# Fitting an antibody Fv to an Enterococcus transferase

A lysine on a β-strand sat at the centre of this site on an Enterococcus transferase, with loops from both antibody chains gathered around it. Hydrophobic strand residues lay alongside, bordered by a helix rich in charged side chains. Every structure and binding outcome here was computed, and none was measured.

Target: MGSSERIKIGNNVFIGMKSRILKGVHIGNNVVIGANSLVNKDVSDDCVVAGNLAKVIMSLDEYYKKINNMKNP

Starting Fv: VH: QVQLVQSGAEVKKPGASVKVSCKASGYTITDYPMNWMRQAPGQGLEWMGWIFQKYGEITYADKFQGRVTFTLDTSISTAYMELSRLRSDDTAVYYCARDVFTADGYRLDKWGQGTLVTVSS VL: DVVMTQSPLSLPVTLGQPASISCRSSQSVLFEGVGTLLHWYLQKPGQSPQLLIYLVSNRYWGVPDRFSGSGSGTDFTLKISRVEAEDVGVYYCMQDLNLPTTFGQGTKLEIK

In silico complex, binder last:
């Protein structure tokens, strides 16, 4: 158990509204967490996670491509 | 072309284990999740879980937790599903399916041909 | 678990006539910014399932335009404008936002 129950969050992380990150979870760099997610495991760099419980949905690069496609259909 | 080719049919006794293989060609199997489903005779599809090696994720559906193991052998581009302590109600066709989700979308876009596992005395 | 409920479970159709299959999810499967993670599959007799429609309304590669999907919230529909013999099989809706991934019970489409 120890003192490692802190949440650690890397650089360039977006956390959607009403999401929860449990104690001891480490979030990597360049991560999007979708709204209303429950994150109970560490999250690797460069991805998008969502859901309760959260899972990787797609890579961050593909997410940015999708957002751009929605603006320029 | 992307293909998923599964191992052949198996007949097992209760209490035994089975290991189904799923050989991928046409893409790198670590880049996308591999899902496992099963379908009992005359029944619908049931999700067993997935392995996404790129992000170090393995999830087993609760029903199978403790009895199923997913592995990859990347040197031969093959995924494995092992189900232990088999029961007669594990008789089903087992499928692997690639999970691709890009900006354009998709999901389980390529499926293996299925592997019949029959569990009987 | 998100429960996916299809109706009808059995759908006999005359060749050339339209068909409609309903799917309801027990909760929203919307990921804002990405879409509603609701998809449709067809399992033809003796075959493995194949992707038809993804994200509610998008046809997968090679799927004829007589297939269309629609819906919002928790209510979704797959339509076939003119049923052909090759459309026979079992249709499944699926959600994959929330673990576990879940399928509807299936709708068996047959030519009468």

Antibody residues are marked HC (heavy chain) or LC (light chain), and unmarked residues belong to the target. Numbering is sequential along each chain, making the central lysine Lys55. A script chose the mutations and applied them to the template, meaning the best design so far.

## 1. LC Leu97Phe/Leu99Ala

These CDR-L3 leucines rested against Ala50 and Lys55, respectively. With both mutated, predicted association with the target deteriorated sharply, and no reliable binding pose emerged. Phenylalanine may have crowded Ala50, or alanine may have left Lys55 poorly covered.

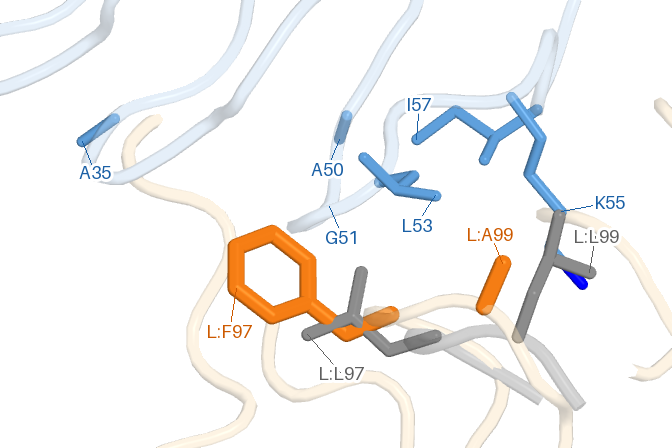
LC Leu97Phe/Leu99Ala near Ala50 and Lys55, with old side chains gray, new ones orange and target residues blue. Only one of the repeated predictions is pictured each time, with dashes for its possible hydrogen bonds; a bond that most other predictions lack is treated as absent in the text.

## 2. LC Leu99Gly/Thr101Ser

LC Leu99 leaned on Lys55, which LC Thr101 only grazed. If I had to sum up the prediction, it'd be much worse. The complex could not be modelled with confidence. I suspect the glycine, which removed a contacting side chain and could have loosened CDR-L3, but it was not tested alone.

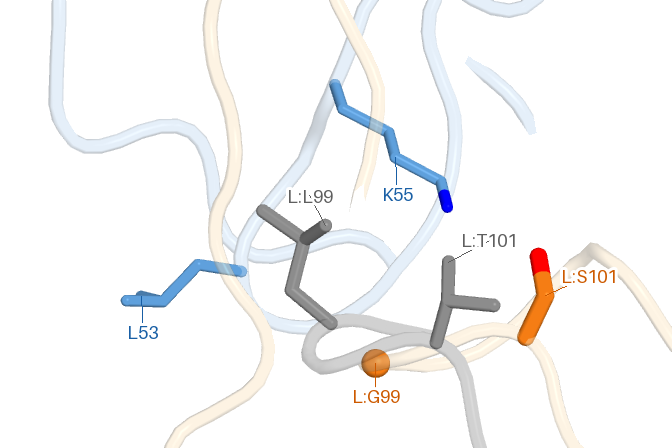
LC Leu99Gly/Thr101Ser beside Leu53 and Lys55.

## 3. LC Leu99Thr

Here only the leucine against Lys55 changed. Carrying threonine, the binder formed a weaker predicted interaction than the template. The new residue hydrogen-bonded to the Leu53 backbone, and HC Phe101 picked up Val56, but these gains apparently did not repay the lost packing on the lysine.

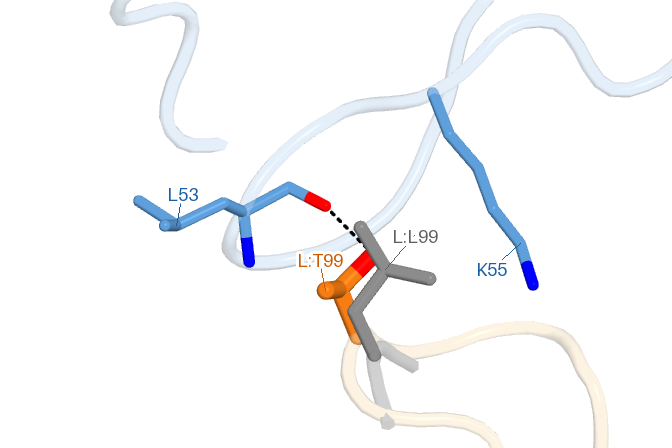
LC Leu99Thr beside Leu53 and Lys55.

## 4. HC Thr28Asn and LC Val34Ile/Leu99Gly/Thr101Pro

HC Thr28 in CDR-H1 had no steady contact, while LC Val34 in CDR-L1 touched Tyr63 and Lys66 on the helix. LC Leu99 covered Lys55, and LC Thr101 brushed it. The variant performed far worse than the template in the prediction and had no dependable pose. Glycine and proline so close together could have distorted CDR-L3, though four simultaneous mutations left the cause open.

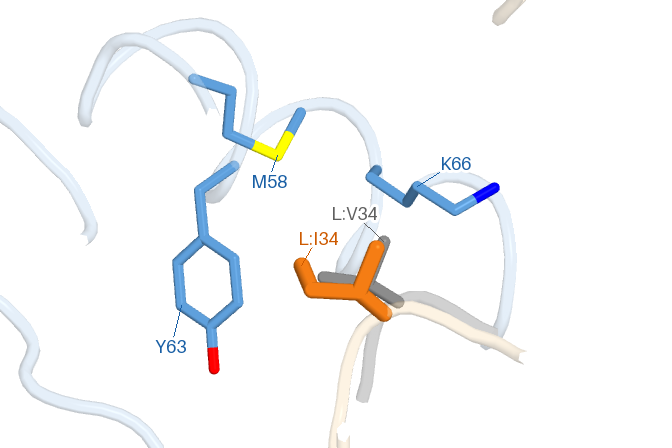
LC Val34Ile overlaid on the template pose, near Met58, Tyr63 and Lys66.

## 5. HC Thr59Arg and LC Leu97Ile

HC Thr59 in CDR-H2 just reached Lys41, and LC Leu97 sat on Ala50. Set against the template, this variant's computed binding was far inferior, and its placement was uncertain. Arginine may have been repelled by Lys41, or β-branched isoleucine may have fitted poorly against Ala50.

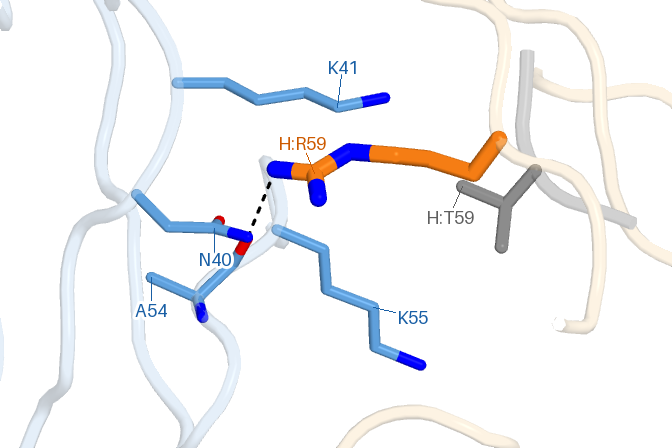
HC Thr59Arg near Asn40, Lys41, Ala54 and Lys55.

## 6. LC Asn98His

This CDR-L3 asparagine hydrogen-bonded to the backbone of Asn52, in a target loop. With histidine there, predicted association improved, and the design became the template. Histidine made the same bond, so that contact did not explain the gain. Its ring may simply have fitted the loop better.

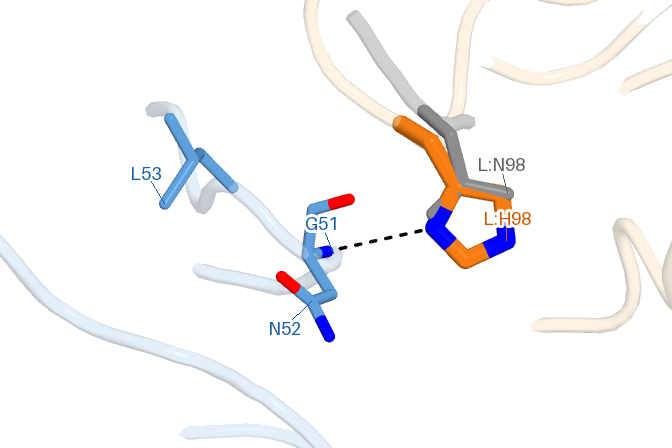
LC Asn98His beside Gly51, Asn52 and Leu53.

## 7. HC Gly56Ser/Phe101Ser/Thr102Lys and LC Leu37Phe

In CDR-H3, HC Phe101 covered Ile57 and Met58, and HC Thr102 touched Glu62. LC Leu37 in CDR-L1 also met Ile57, while HC Gly56 in CDR-H2 had no steady partner. In a word, the prediction was better, and all four mutations entered the template.

LC Phe37 kept the Ile57 contact, and HC Tyr106 joined it. The new HC residues made only glancing contacts: HC Ser56 with Ser44, HC Ser101 with Ile57 through Ser59, and HC Lys102 with Met58 and Glu62. HC Ala103 lost its Lys65 packing and its bond to Lys66, and LC Leu97 lost a contact with Gly51. The two aromatics may have taken over from the removed ring, and lysine may have complemented Glu62's charge, but no mutation could be credited individually.

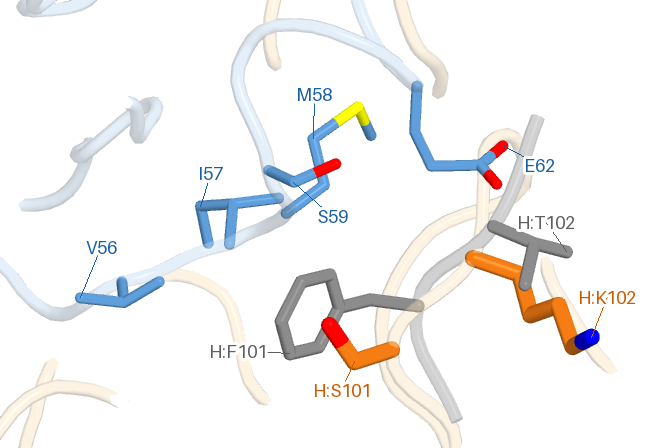
HC Phe101Ser/Thr102Lys near Ile57, Met58, Ser59 and Glu62.

## 8. HC Asp99His and LC Leu99Thr

HC Asp99 in CDR-H3 had no steady target contact. LC Leu99 by now touched Leu53 and Lys55 and shared a backbone-to-backbone hydrogen bond with Leu53. Carrying both mutations, the binder formed a stronger predicted interaction and became the template.

LC Thr99 kept both Leu53 contacts and added a side-chain bond to that backbone. It gave up Lys55, which HC Tyr106 now reached, while HC Lys102 settled against Glu62 and HC Ala103 regained Lys65. HC His99 still had no steady contact. Since the threonine alone had hurt in design 3, the gain probably depended on an indirect effect of the histidine or on the intervening mutations.

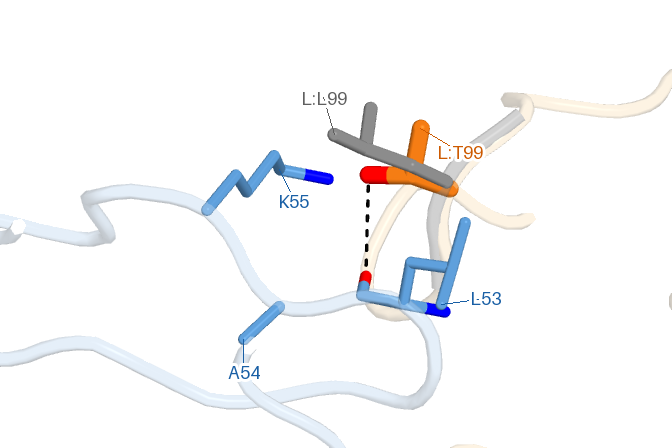
LC Leu99Thr beside Leu53, Ala54 and Lys55.

## 9. HC Ser101Met and LC Thr99Gly

HC Ser101 lay against Met58, and LC Thr99 held Leu53 through packing and two hydrogen bonds. With this pair, modelled association deteriorated severely, leaving no trustworthy pose. Glycine could not supply threonine's side-chain bond, and methionine may also have crowded CDR-H3.

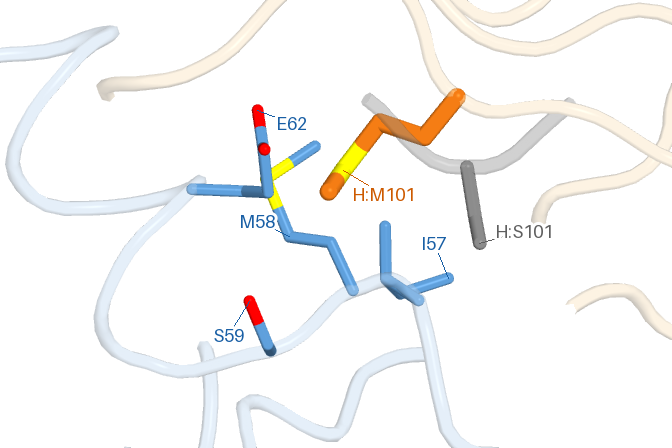
HC Ser101Met overlaid on the template pose, near Ile57, Met58 and Glu62.

## 10. HC Glu57Arg/Lys102His/Ala103Gly and LC Val34Ile

HC Glu57 in CDR-H2 touched Lys55 and bonded to the Val56 backbone. The others faced the helix: HC Lys102 on Glu62, LC Val34 on Tyr63, and HC Ala103 on Lys65 and Lys66, with its backbone bonded to Glu62. My short summary of the prediction would be far worse. No convincing complex emerged. Reversing a charge beside Lys55 was one plausible cause, and disturbing three helix contacts was another.

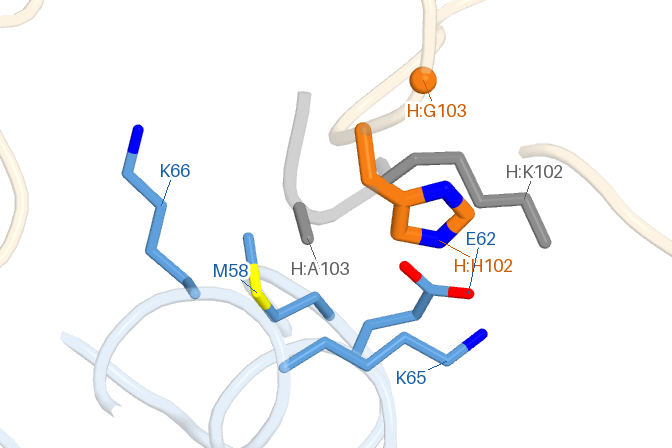
HC Lys102His/Ala103Gly overlaid on the template pose, near Glu62, Lys65 and Lys66.

## 11. LC Phe31Asn/Val34Ile

In CDR-L1, LC Phe31 covered a nonpolar patch of Gly34, Val48, Ala50 and Ile57, while LC Val34 touched Tyr63. Carrying these mutations, the binder formed a much weaker predicted interaction than the template.

LC Asn31 retained only Gly34 from the patch and bonded to the Ala35 backbone, and the LC Ile34 backbone bonded to Lys66. The pose shifted, taking HC Glu57 off Lys55 and Val56, and HC Lys102 off Glu62. That suggested the ring had helped position the whole Fv.

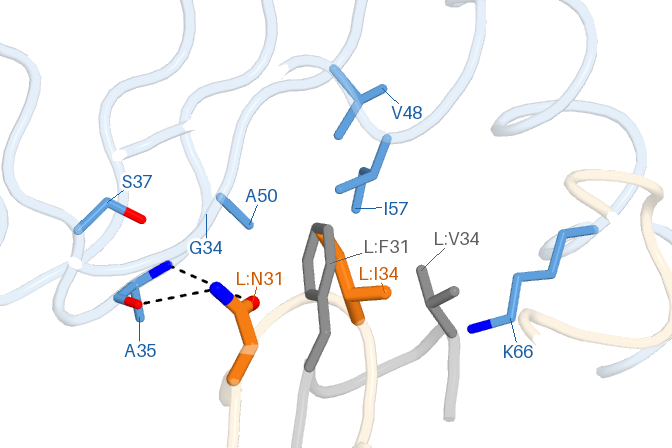
LC Phe31Asn/Val34Ile with the target's Gly34, Ala35, Val48, Ala50, Ile57 and Lys66.

## 12. HC Phe52Leu and LC Thr101Asn

HC Phe52 in CDR-H2 rested on Val56, and LC Thr101 had no steady contact. The variant was predicted to perform worse than the template. HC Leu52 still reached Val56, LC Asn101 bonded to Lys55, and HC Ser101 bonded to the Ile57 backbone, but HC Tyr106 lost Lys55. Reduced aromatic packing may have outweighed the new hydrogen bonds.

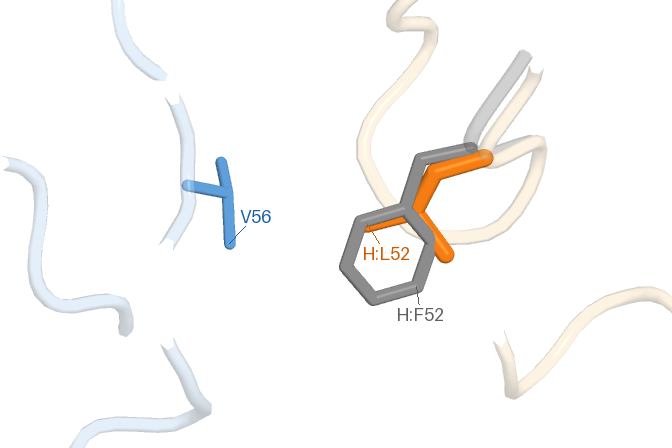
HC Phe52Leu beside Val56.

## 13. HC Tyr106Gln and LC Phe31Asn

HC Tyr106 spanned Lys55 and Ile57, and LC Phe31 covered the nonpolar patch. Compared with the template, computed binding was far inferior, with no reliable pose. Replacing both rings with polar amides probably stripped much of the cover from Ile57.

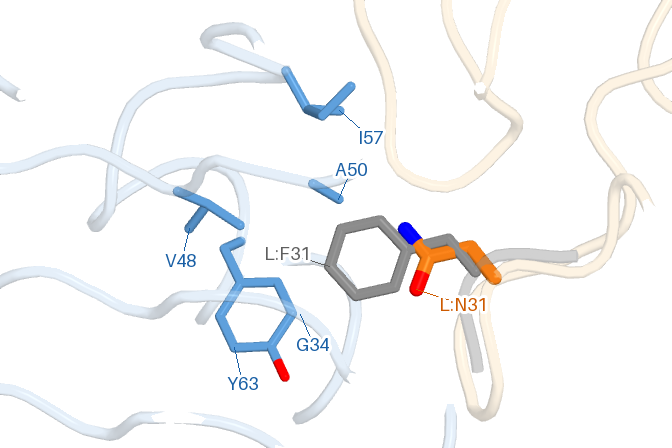
LC Phe31Asn overlaid on the template pose, near Val48, Ala50 and Ile57.

## 14. LC Phe31Gln

This time the ring over Gly34, Val48, Ala50 and Ile57 was changed alone. With glutamine, predicted association deteriorated. LC Gln31 kept Gly34 and Ala50 but missed Val48 and Ile57. Elsewhere, LC Val34 traded Tyr63 for Ile57, and LC Thr99 lost its backbone-to-backbone bond with Leu53. The patch's branched side chains seemed to prefer a broad hydrophobic partner.

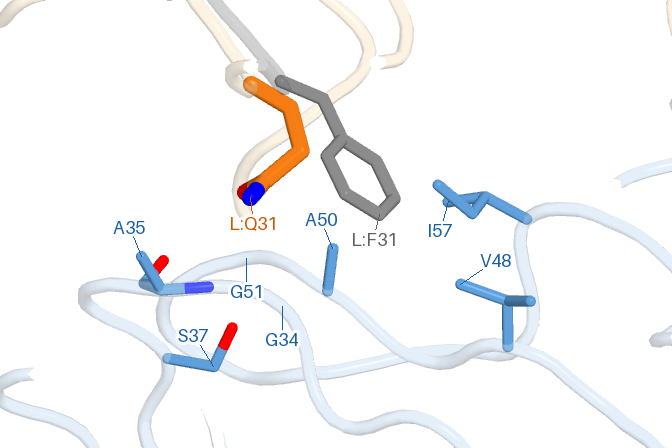
LC Phe31Gln near the target's Gly34, Val48, Ala50 and Ile57.

## 15. LC Phe31Asn/Thr99Val

LC Phe31 sat on the nonpolar patch, and LC Thr99 bonded to Leu53. Set against the template, the variant's predicted binding was greatly inferior, and its pose was unresolved. Valine resembles threonine in shape but lacks the hydroxyl, so a missing hydrogen bond may have compounded the loss of the ring.

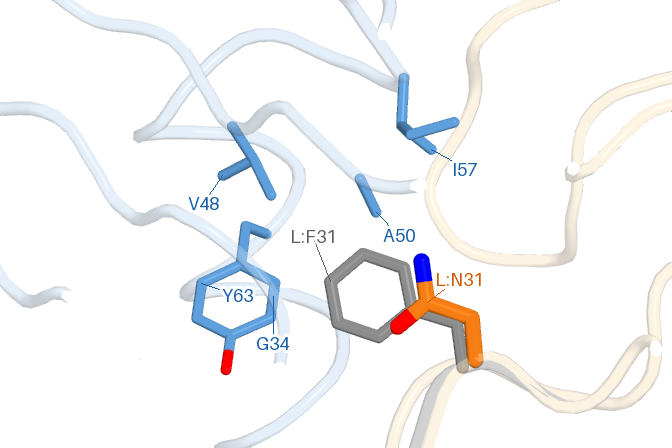
LC Phe31Asn overlaid on the template pose, with Val48, Ala50, Ile57 and Tyr63.

## 16. HC Ala103Tyr

This CDR-H3 alanine touched Lys65 and Lys66 and bonded to Glu62 through its backbone. With tyrosine, predicted association held about level, and the template stayed unchanged. HC Tyr103 preserved those contacts and added packing on Glu62 and Asn69. There was evidently room for a ring, but it may have been too exposed to contribute much.

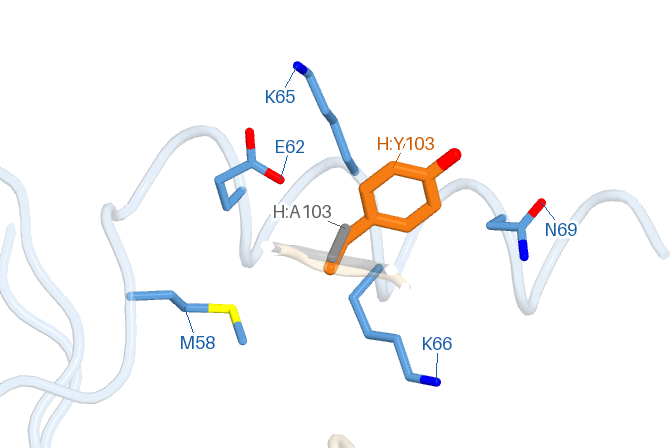
HC Ala103Tyr beside Glu62, Lys65, Lys66 and Asn69.

## 17. HC Tyr106Val and LC Thr99Ile

HC Tyr106 lay across Lys55 and Ile57, while LC Thr99 held Leu53. My one word for the prediction would be worse. HC Val106 only skimmed Ile57 and Met58. LC Ile99 kept the backbone bond and packing with Leu53 and reached Lys55, but lacked the side-chain bond. Losing either the ring or that bond could have been responsible.

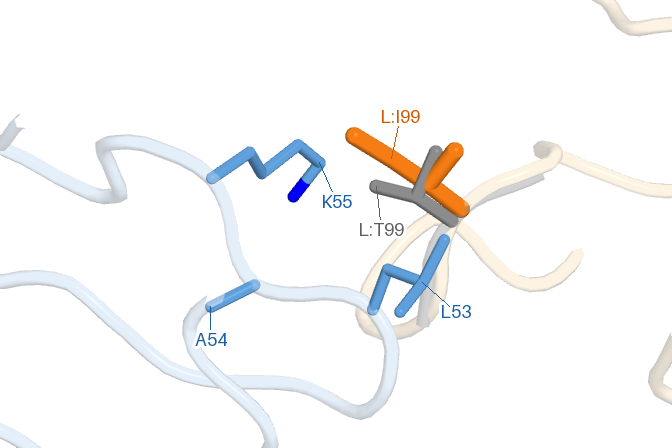
LC Thr99Ile beside Leu53, Ala54 and Lys55.

## 18. HC Trp50Tyr/Tyr55Trp and LC Asp96Asn/Leu97Asn

In CDR-H2, HC Trp50 pressed against Lys55, while HC Tyr55 touched Ser44, Cys47, Val56 and Ser59. LC Asp96 and LC Leu97 bonded to Lys55 through their backbones, the leucine also covering Ala50 and Gly51. Carrying all four mutations, the binder formed a far weaker predicted interaction, with no credible pose. Three of them altered the surroundings of Lys55, including removal of a negative charge, which may have undone the centre of the interface.

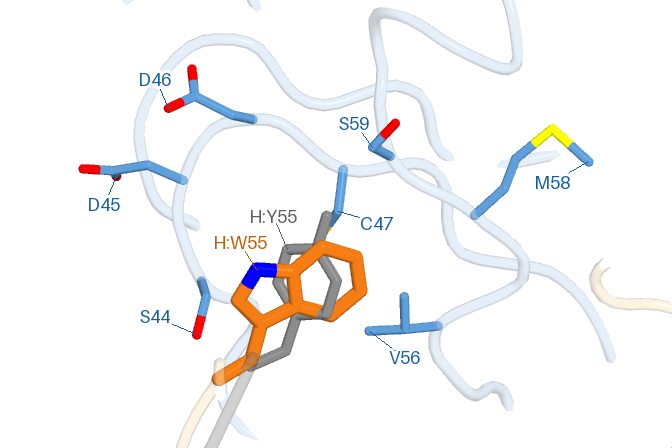
HC Tyr55Trp overlaid on the template pose, near Ser44, Cys47, Val56 and Ser59.

## What this target wants from a binder

Design 8 was the best overall, with a confidently modelled interface and far better predicted binding than the start. It carried HC Gly56Ser/Asp99His/Phe101Ser/Thr102Lys and LC Leu37Phe/Asn98His/Leu99Thr.

Final Fv: VH: QVQLVQSGAEVKKPGASVKVSCKASGYTITDYPMNWMRQAPGQGLEWMGWIFQKYSEITYADKFQGRVTFTLDTSISTAYMELSRLRSDDTAVYYCARHVSKADGYRLDKWGQGTLVTVSS VL: DVVMTQSPLSLPVTLGQPASISCRSSQSVLFEGVGTFLHWYLQKPGQSPQLLIYLVSNRYWGVPDRFSGSGSGTDFTLKISRVEAEDVGVYYCMQDLHTPTTFGQGTKLEIK

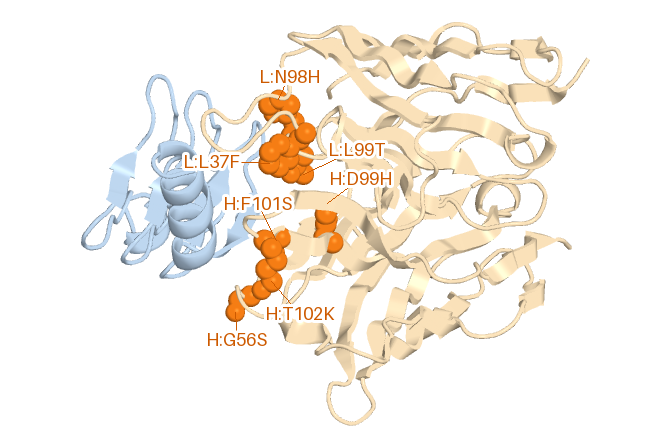
The final complex, with the target pale blue, the binder pale orange and side chains that differ from the start as orange spheres.

The predictions favored enclosing Lys55, with HC Trp50, HC Tyr106 and the acidic HC Glu57 packed around it and the backbones of LC Asp96 and LC Leu97 supplying hydrogen bonds. They also favored aromatic cover on the hydrophobic strands: LC Phe31 over Val48, Ala50 and Ile57, LC Phe37 on Ile57, and HC Phe52 and HC Tyr55 on Val56. Of these, only LC Phe31 was tested alone.

Along the Asn52 and Leu53 backbone, the favored partners were the hydrogen-bonding LC His98 and LC Thr99, although threonine did worse than leucine in the starting background. Facing the helix, HC position 103 accepted alanine or tyrosine, both keeping the backbone bond to Glu62.

The predictions argued against polar amides at LC position 31. More tentatively, since these came with other mutations, they also disfavored glycine or alanine at LC position 99, replacing LC Leu97, removing the HC Tyr106 ring, and placing arginine in CDR-H2 near the target's lysines.